# A minibinder for a DUF1937 protein

The starting design is a 77-residue helical minibinder that lies against its target, a DUF1937 domain-containing protein from Roseicitreum antarcticum. All structures and binding effects described here are computational predictions, not measurements.

Target: MTALSPDYPVWPMLFAAGSRHRVSPLLHLGAGVGRVARHAPAGIQYLATPFTKLVRGPGGTYCATAAFDASARAGLHARRLALAGVTAISPIVQAVEICATRPGIGAGAGLPDPLDEAFWADWCRPLLWASRSVIVPAIPGWSKSVGVWREVVWALDRNMPVFVYAGGLEGDDGQ

Starting design: SEEEKEEWKKLRVRFLELVEKISNDPNPSKEDKEELAEVAMKMMMMDVEAFIEIVSKLDEDSQQFLKKALGNKFFGQ

Predicted starting complex, target first:
Amino acid sequence: MTALSPDYPVWPMLFAAGSRHRVSPLLHLGAGVGRVARHAPAGIQYLATPFTKLVRGPGGTYCATAAFDASARAGLHARRLALAGVTAISPIVQAVEICATRPGIGAGAGLPDPLDEAFWADWCRPLLWASRSVIVPAIPGWSKSVGVWREVVWALDRNMPVFVYAGGLEGDDGQ
Amino acid sequence: SEEEKEEWKKLRVRFLELVEKISNDPNPSKEDKEELAEVAMKMMMMDVEAFIEIVSKLDEDSQQFLKKALGNKFFGQ
């Protein structure tokens, strides 16, 4: 994408750009595990999932139960991909474990706020940079996530495939 | 709202009609391709997650047609 891509989700603009010669073979709409297995380059694939809005409880604070649920859902998508021979890494699964791990005896200050988007964006960046594609599972609300949007635009700008799923875990075996 | 639900139903019906018409036409008209793109844009503005679900059930040729029609409409190609 060009420098004209907004820093907030405008999916119709991005999908319309999918007709351009450079982007058209990269952007897979309505994908699933089968499409990823057939078209993803060899290597590690990145599971881009919403986090911050999903893990806010009443009052806007971090909800550990919601974070565990988000991690479990990302893990189920990773499991489906693993069974198809695709290594997919979810930063959410790892981040939730980091946030849940208690410091040992004598440990210093804990991690920044789990809702610190800048910290977690920086932490995720090496994982994204090491990945060969971006996979967007059909988790409700994915289209409103600024983080998912930024990761998708970043990937397309670097000629990485992006797979936008249709359907959730229920009844979706891939497309 | 009930108004949005009714508009979504109309758009979905028209979208699928256009996809079928274009799929069965070796030389689809410019008007049909432009209308397909316009209907798709409206649907995405209303609910992109539901739109992607519909697109996933189309065959590959129809999905490529849709991408091309959207590009032509949005960028004037």

The binder's helix 2 rests on target Pro12 and Phe15. Helix 3 spans target Trp11, Leu29, Trp142 and Ala166, while helix 4 reaches target Ala16 and Arg35. Mutations are always in the binder, and each variant is compared with the template, the best design so far.

## Across helices 2, 3 and 4

Problem 1. Is predicted binding diminished in the Glu49Thr, Glu53Ile, Phe75Val variant?

Solution. Yes, greatly. In the template, Glu49 hydrogen-bonds to the target's Gly141–Ser143 backbone, Glu53 to its Gly167 backbone, and Phe75 rests on its Ala16, Ala17 and Arg20. The variant has no reliable pose, and no single loss can be blamed.

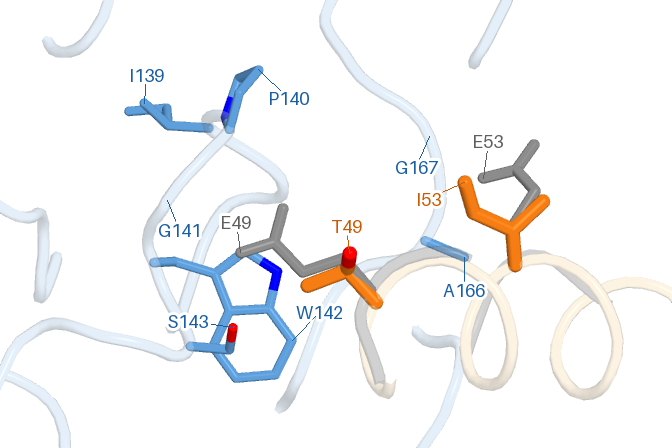
Glu49Thr and Glu53Ile overlaid on the template's pose near target Trp142, Ser143 and Gly167, with old side chains gray, new ones orange and target residues blue. In every panel, a dashed line is a polar contact in that particular model; the description keeps to bonds found in a majority of the models.

Problem 2. How is Met45Val predicted to fare against the template?

Solution. It fares worse. Met45, in helix 2, covers target Pro12. The variant's placement is uncertain, but valine is shorter and less suited to a helix, so it may cover that ring poorly.

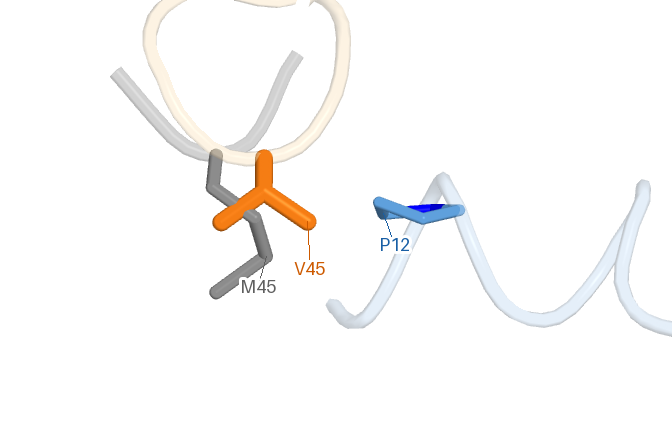
Met45Val beside target Pro12.

Problem 3. Does predicted binding get worse or better with Ser56Met, Glu60Pro and Phe74Gly?

Solution. Worse, most likely, and the pose is unresolved. Methionine may crowd target Gly30, proline cannot make Glu60's salt bridge to target Arg35, and glycine removes the ring lying on target Met13 and Ala16. Any could contribute.

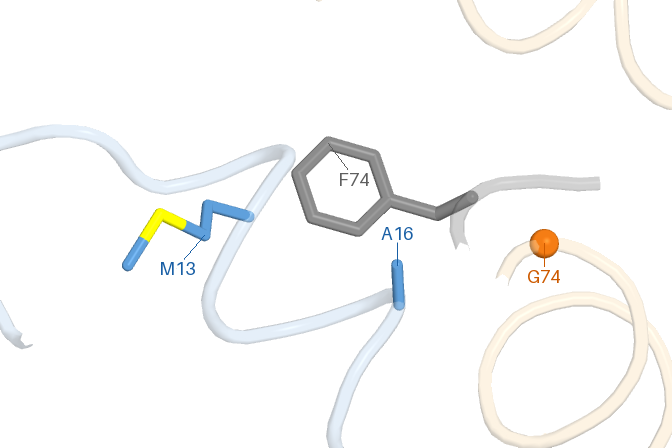
Phe74Gly overlaid on the template's pose near target Met13 and Ala16.

Problem 4. Were the binder to carry Glu49Lys, Ile52Val and Glu60Gly, how would it fare?

Solution. Likely far worse, with no dependable docking. Both acids that served target Ser143 and Arg35 are gone, and the side chain facing target Phe15, Leu29 and Ala166 is shorter. Their effects cannot be separated.

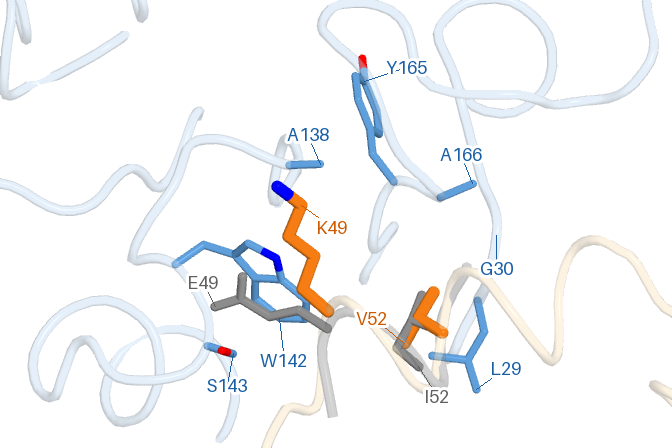
Glu49Lys and Ile52Val near target Leu29, Trp142, Ser143 and Ala166.

Problem 5. Is modelled binding diminished by Met44Phe with Ser56Tyr?

Solution. Yes, severely. Met44 fits against target Pro12 and Phe15, and Ser56 against target Gly30. Either rigid ring might be too bulky, though no clear pose emerges to show this.

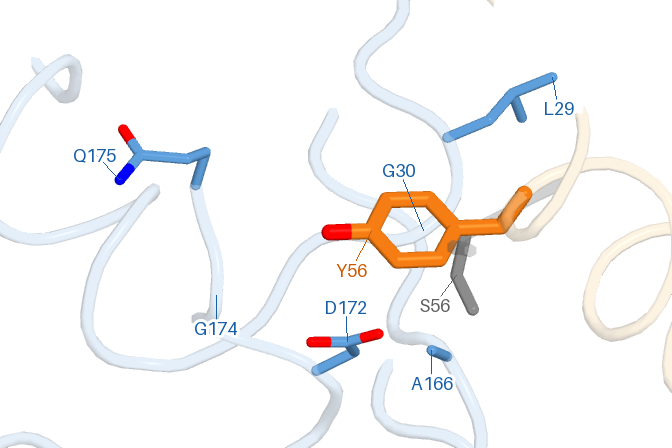
Ser56Tyr near target Leu29, Gly30 and Ala166.

## The patch around target Trp11 and Phe15

Problem 6. How does Val48Gly compare with the template in the prediction?

Solution. It fares much worse. Val48 nestles against target Trp11 and Phe15. Glycine probably leaves a hydrophobic gap and loosens helix 3, and the binder can no longer be placed reliably.

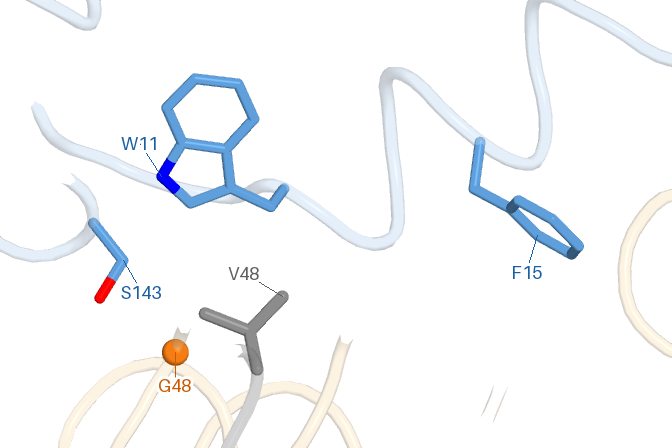
Val48Gly near target Trp11, Phe15 and Ser143.

Problem 7. Is binding expected to get worse or better with Met44Leu?

Solution. Worse, most likely. Leucine is also hydrophobic, but branched. Although the variant's pose is uncertain, the space beside target Pro12 and Phe15 may need methionine's slender, flexible chain.

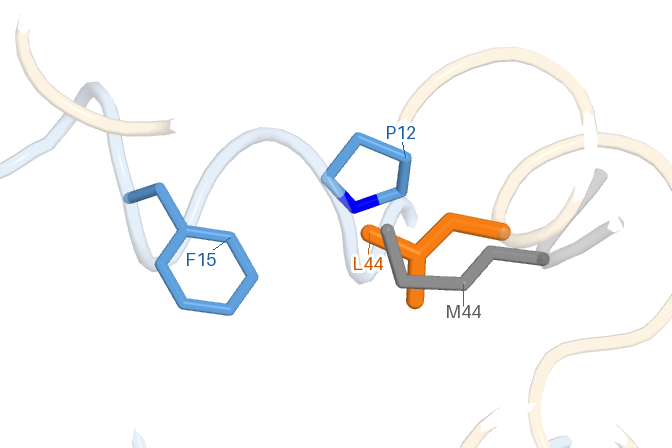
Met44Leu beside target Pro12 and Phe15.

## Along helix 3 and into helix 4

Problem 8. Were the binder to carry Ser56Gln, how would it fare?

Solution. Likely far worse, with no settled pose. Serine sits close to target Gly30, which has no side chain. Glutamine, methionine and tyrosine all appear here in poorer variants, suggesting little room, although only glutamine is tested alone.

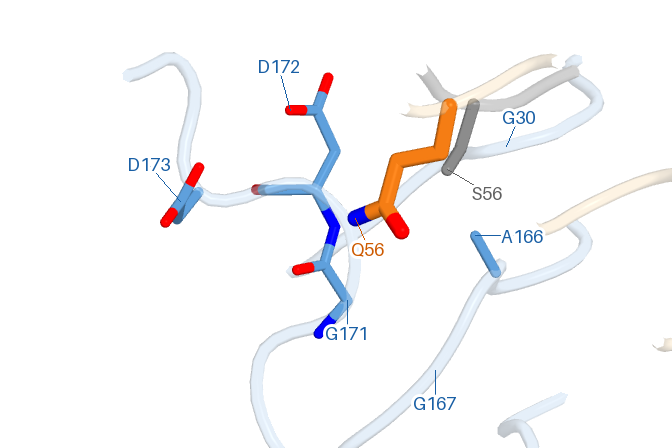
Ser56Gln near target Gly30, Ala166 and Gly167.

Problem 9. Is predicted binding diminished by Glu49Asp?

Solution. Yes, sharply, and the docking becomes uncertain. Aspartate keeps the charge but is one carbon shorter. Glutamate's reach therefore seems necessary for hydrogen bonding to target Ser143 and the neighboring backbone.

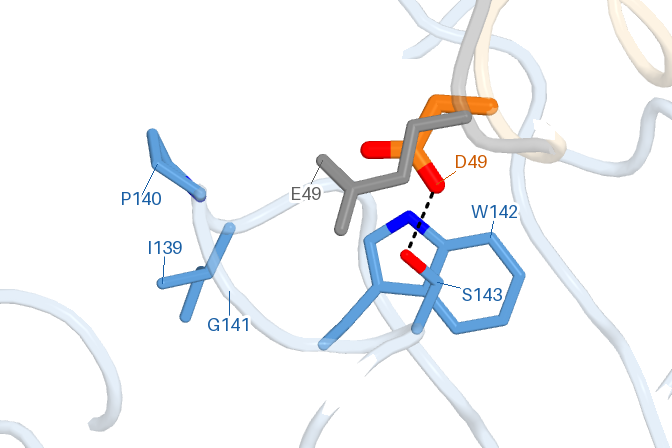
Glu49Asp near target Gly141, Trp142 and Ser143.

Problem 10. How are Gln64Met and Leu70Phe together expected to fare?

Solution. They fare far worse. In helix 4, Gln64 only grazes target Ser24, while Leu70 rests on target Ala16. Phenylalanine may crowd that spot, but without a trustworthy pose or separate tests, the cause stays open.

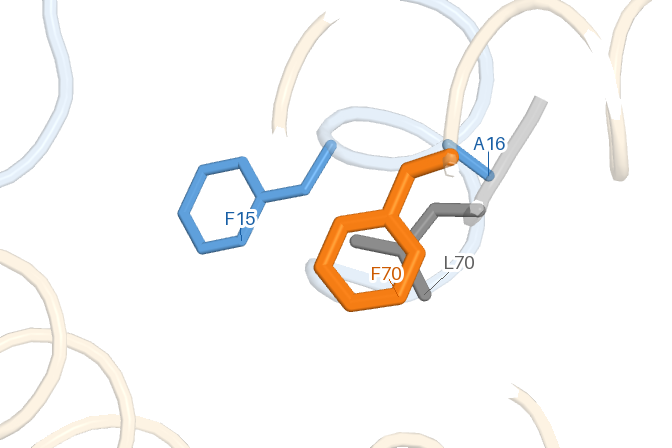
Leu70Phe overlaid on the template's pose near target Phe15 and Ala16.

Problem 11. Does computed binding get worse or better with Leu58Phe?

Solution. Worse, most likely, and the placement is unclear. Leu58 lies in a loop and has no lasting target contact, so contacts do not explain this result.

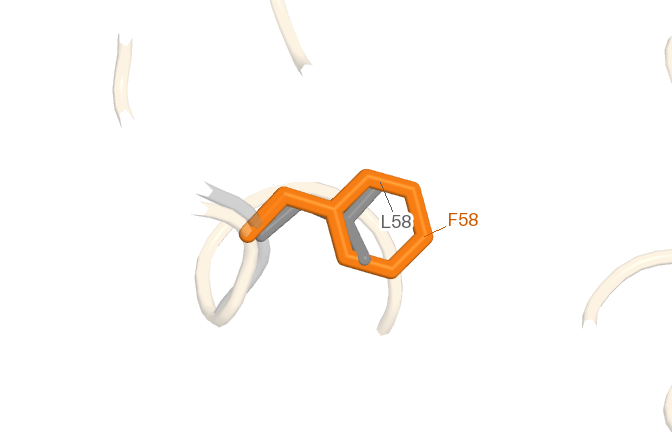
Leu58Phe, with no target residue close enough to be drawn.

## Facing target Leu29 and Ala166

Problem 12. Were the binder to carry Ile52Val and Lys67Leu, how would it fare?

Solution. Likely far better, and this becomes the template. Val52 keeps target Leu29 and Ala166 and trades Phe15 for Val164. Where Lys67 hydrogen-bonded to the backbone of target Leu27, Leu67 packs against target Phe15, Ser24 and Leu29.

The binder shifts: Met45 gains target Val10, Val55 gains target Leu29, and Gln63 hydrogen-bonds to target Arg35. Val48 leaves target Phe15, Leu70 leaves target Ala16, and Glu49 loses its bond to target Gly141. A better-filled hydrophobic patch plausibly explains the gain, but the credit belongs to the pair.

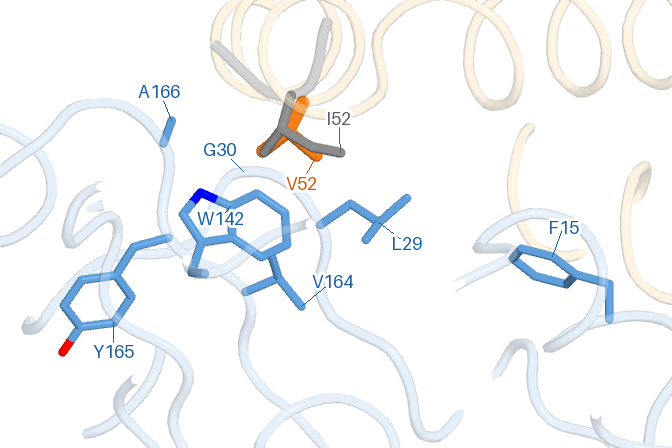
Ile52Val near target Phe15, Leu29, Val164 and Ala166.

Problem 13. Is predicted binding diminished by Glu53Val?

Solution. No, it is enhanced, and the mutation is carried forward. Valine still touches target Ala166 but gives up the hydrogen bond to target Gly167, while Glu49 gains backbone bonds to target Gly141 and Ser143. Removing a negative charge near target Asp173 may help.

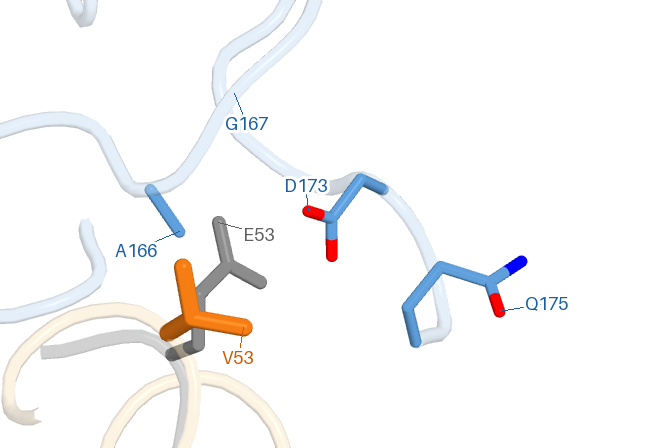
Glu53Val near target Ala166, Gly167 and Asp173.

## Helix 4 and its neighbors

Problem 14. How is the Lys57Arg, Phe74Leu, Gln77Arg variant predicted to fare?

Solution. It fares worse. Positions 57 and 77 make no persistent target contact before or after. Phe74 covers target Phe15 and Ala16, whereas leucine reaches only Phe15. That lost coverage is a plausible cause, though not isolated.

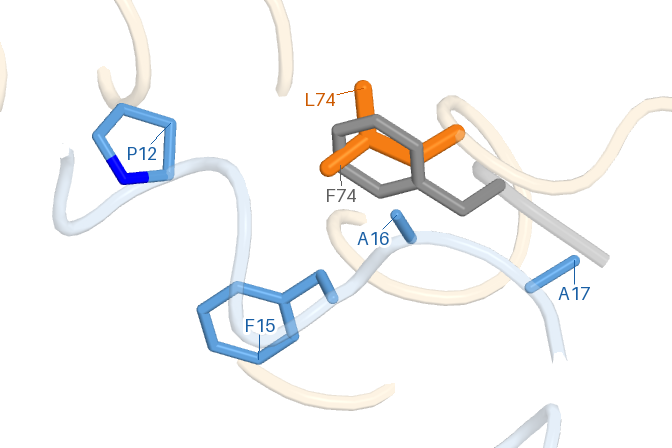
Phe74Leu near target Phe15 and Ala16.

Problem 15. Does modelled binding get worse or better with Met45Pro and Leu67Lys?

Solution. Much worse, most likely. Proline keeps target Pro12 but loses Val10, and may distort helix 2. Lysine merely brushes target Ser24 and Leu27, abandoning Phe15 and Leu29. As the binder shifts, Val48 trades target Trp142 for Phe15, and Val52 loses target Leu29 and Ala166. Both mutations may erode the hydrophobic seat.

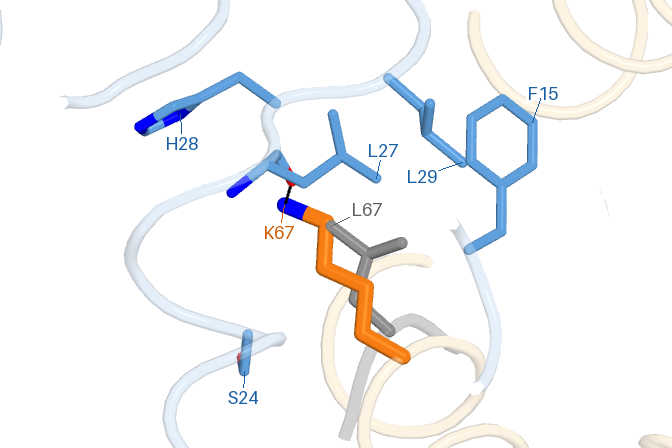
Leu67Lys near target Phe15, Ser24, Leu27 and Leu29.

Problem 16. Were the binder to carry Glu49Ala, Val55Thr and Phe74Leu, how would it fare?

Solution. Likely far worse, with no credible pose. Alanine cannot make Glu49's hydrogen bonds, threonine puts a hydroxyl beside target Leu29, and leucine offers target Phe15 and Ala16 less surface. The result fits a need for Glu49 without proving it.

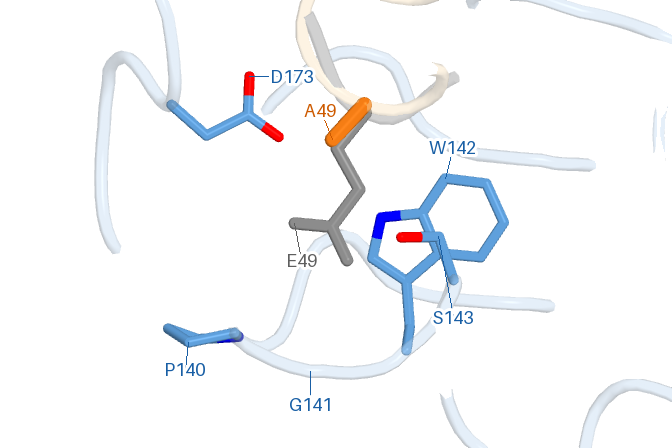
Glu49Ala near target Gly141, Trp142 and Ser143.

Problem 17. Is predicted binding diminished by Val19Ser with Val53Lys?

Solution. No, it is about the same, and the template stays. Position 19, in helix 1, has no steady target contact either way. Lys53 touches target Ala166 as valine did, and Leu67 adds target Leu27. Position 53 apparently tolerates a positive charge.

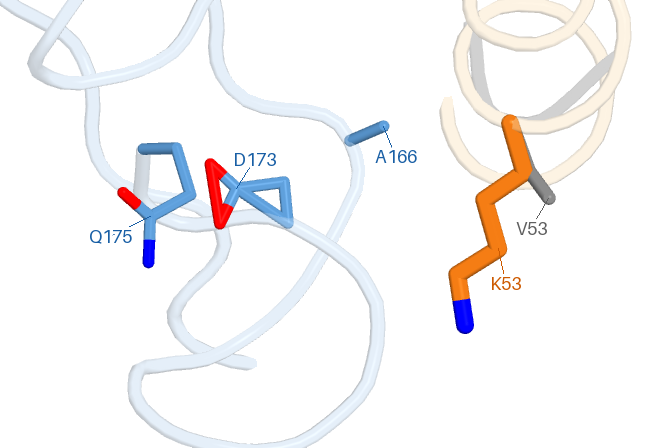
Val53Lys near target Ala166, Asp173 and Gln175.

Problem 18. How are Leu70Ile, Gly71Ser and Gly76Asn together expected to fare?

Solution. They fare better and are kept. Ile70 retains leucine's contact with target Phe15. Gly71 only skimmed that ring, whereas Ser71 hydrogen-bonds to target Arg22. Position 76 still lacks a stable contact. Met44, Leu67 and Phe74 gain target Trp11, Leu27 and Met13 respectively, while Glu49 loses its bond to target Gly141. The serine bond and broader packing may both help.

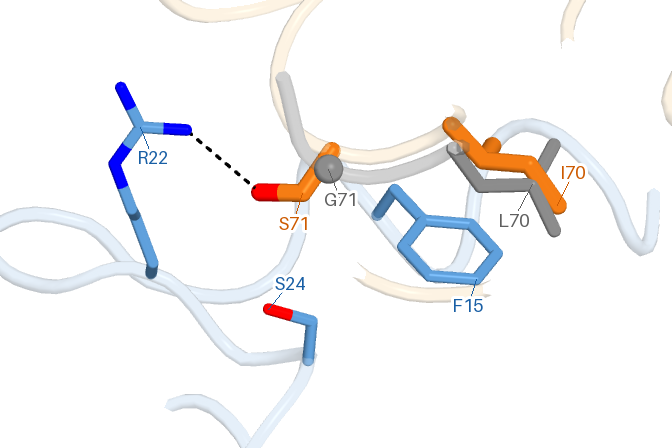
Gly71Ser and Leu70Ile near target Phe15, Arg22 and Ser24.

## The whole interface

The best design carries Ile52Val, Glu53Val, Lys67Leu, Leu70Ile, Gly71Ser and Gly76Asn. It is predicted to bind far better than the start, with a confidently modelled interface.

Final design: SEEEKEEWKKLRVRFLELVEKISNDPNPSKEDKEELAEVAMKMMMMDVEAFVVIVSKLDEDSQQFLLKAISNKFFNQ

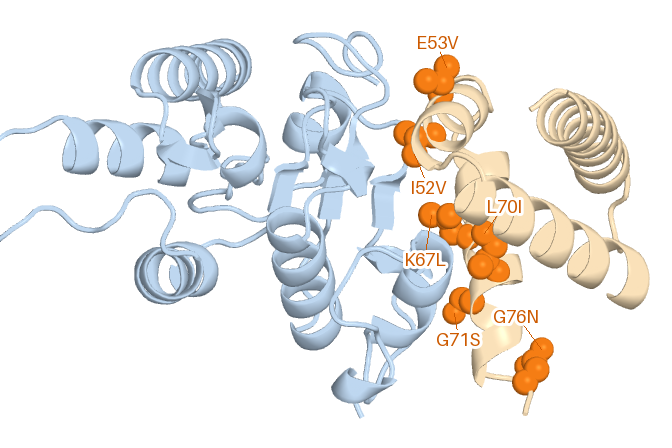
The final complex, with the target pale blue, the binder pale orange and side chains that differ from the start as orange spheres.

The predictions favor a closely fitted hydrophobic center. Binder Met41, Met44 and Met45 cover target Pro12, and Val48 meets target Trp11 and Trp142. Compact Val52 and Val55 join Leu67 around target Leu29, while Leu67, Ile70 and aromatic Phe74 cover target Phe15.

Around that center, they favor polar groups with the right reach: binder Glu49 at target Ser143, Glu60 at target Arg35, Arg38 and His39, Gln63 at target Arg35, and Ser71 and Asn72 at target Arg22. Position 56 appears to need a small side chain, and position 53 seems to accept valine or lysine.

They disfavor shortening Glu49, removing the side chain at 48, branched replacements for Met44 or Met45, and bulk at 56 or 58. On weaker evidence from combined mutations, they also discourage lysine at 67, a smaller residue at 74, and proline in the contacting helices.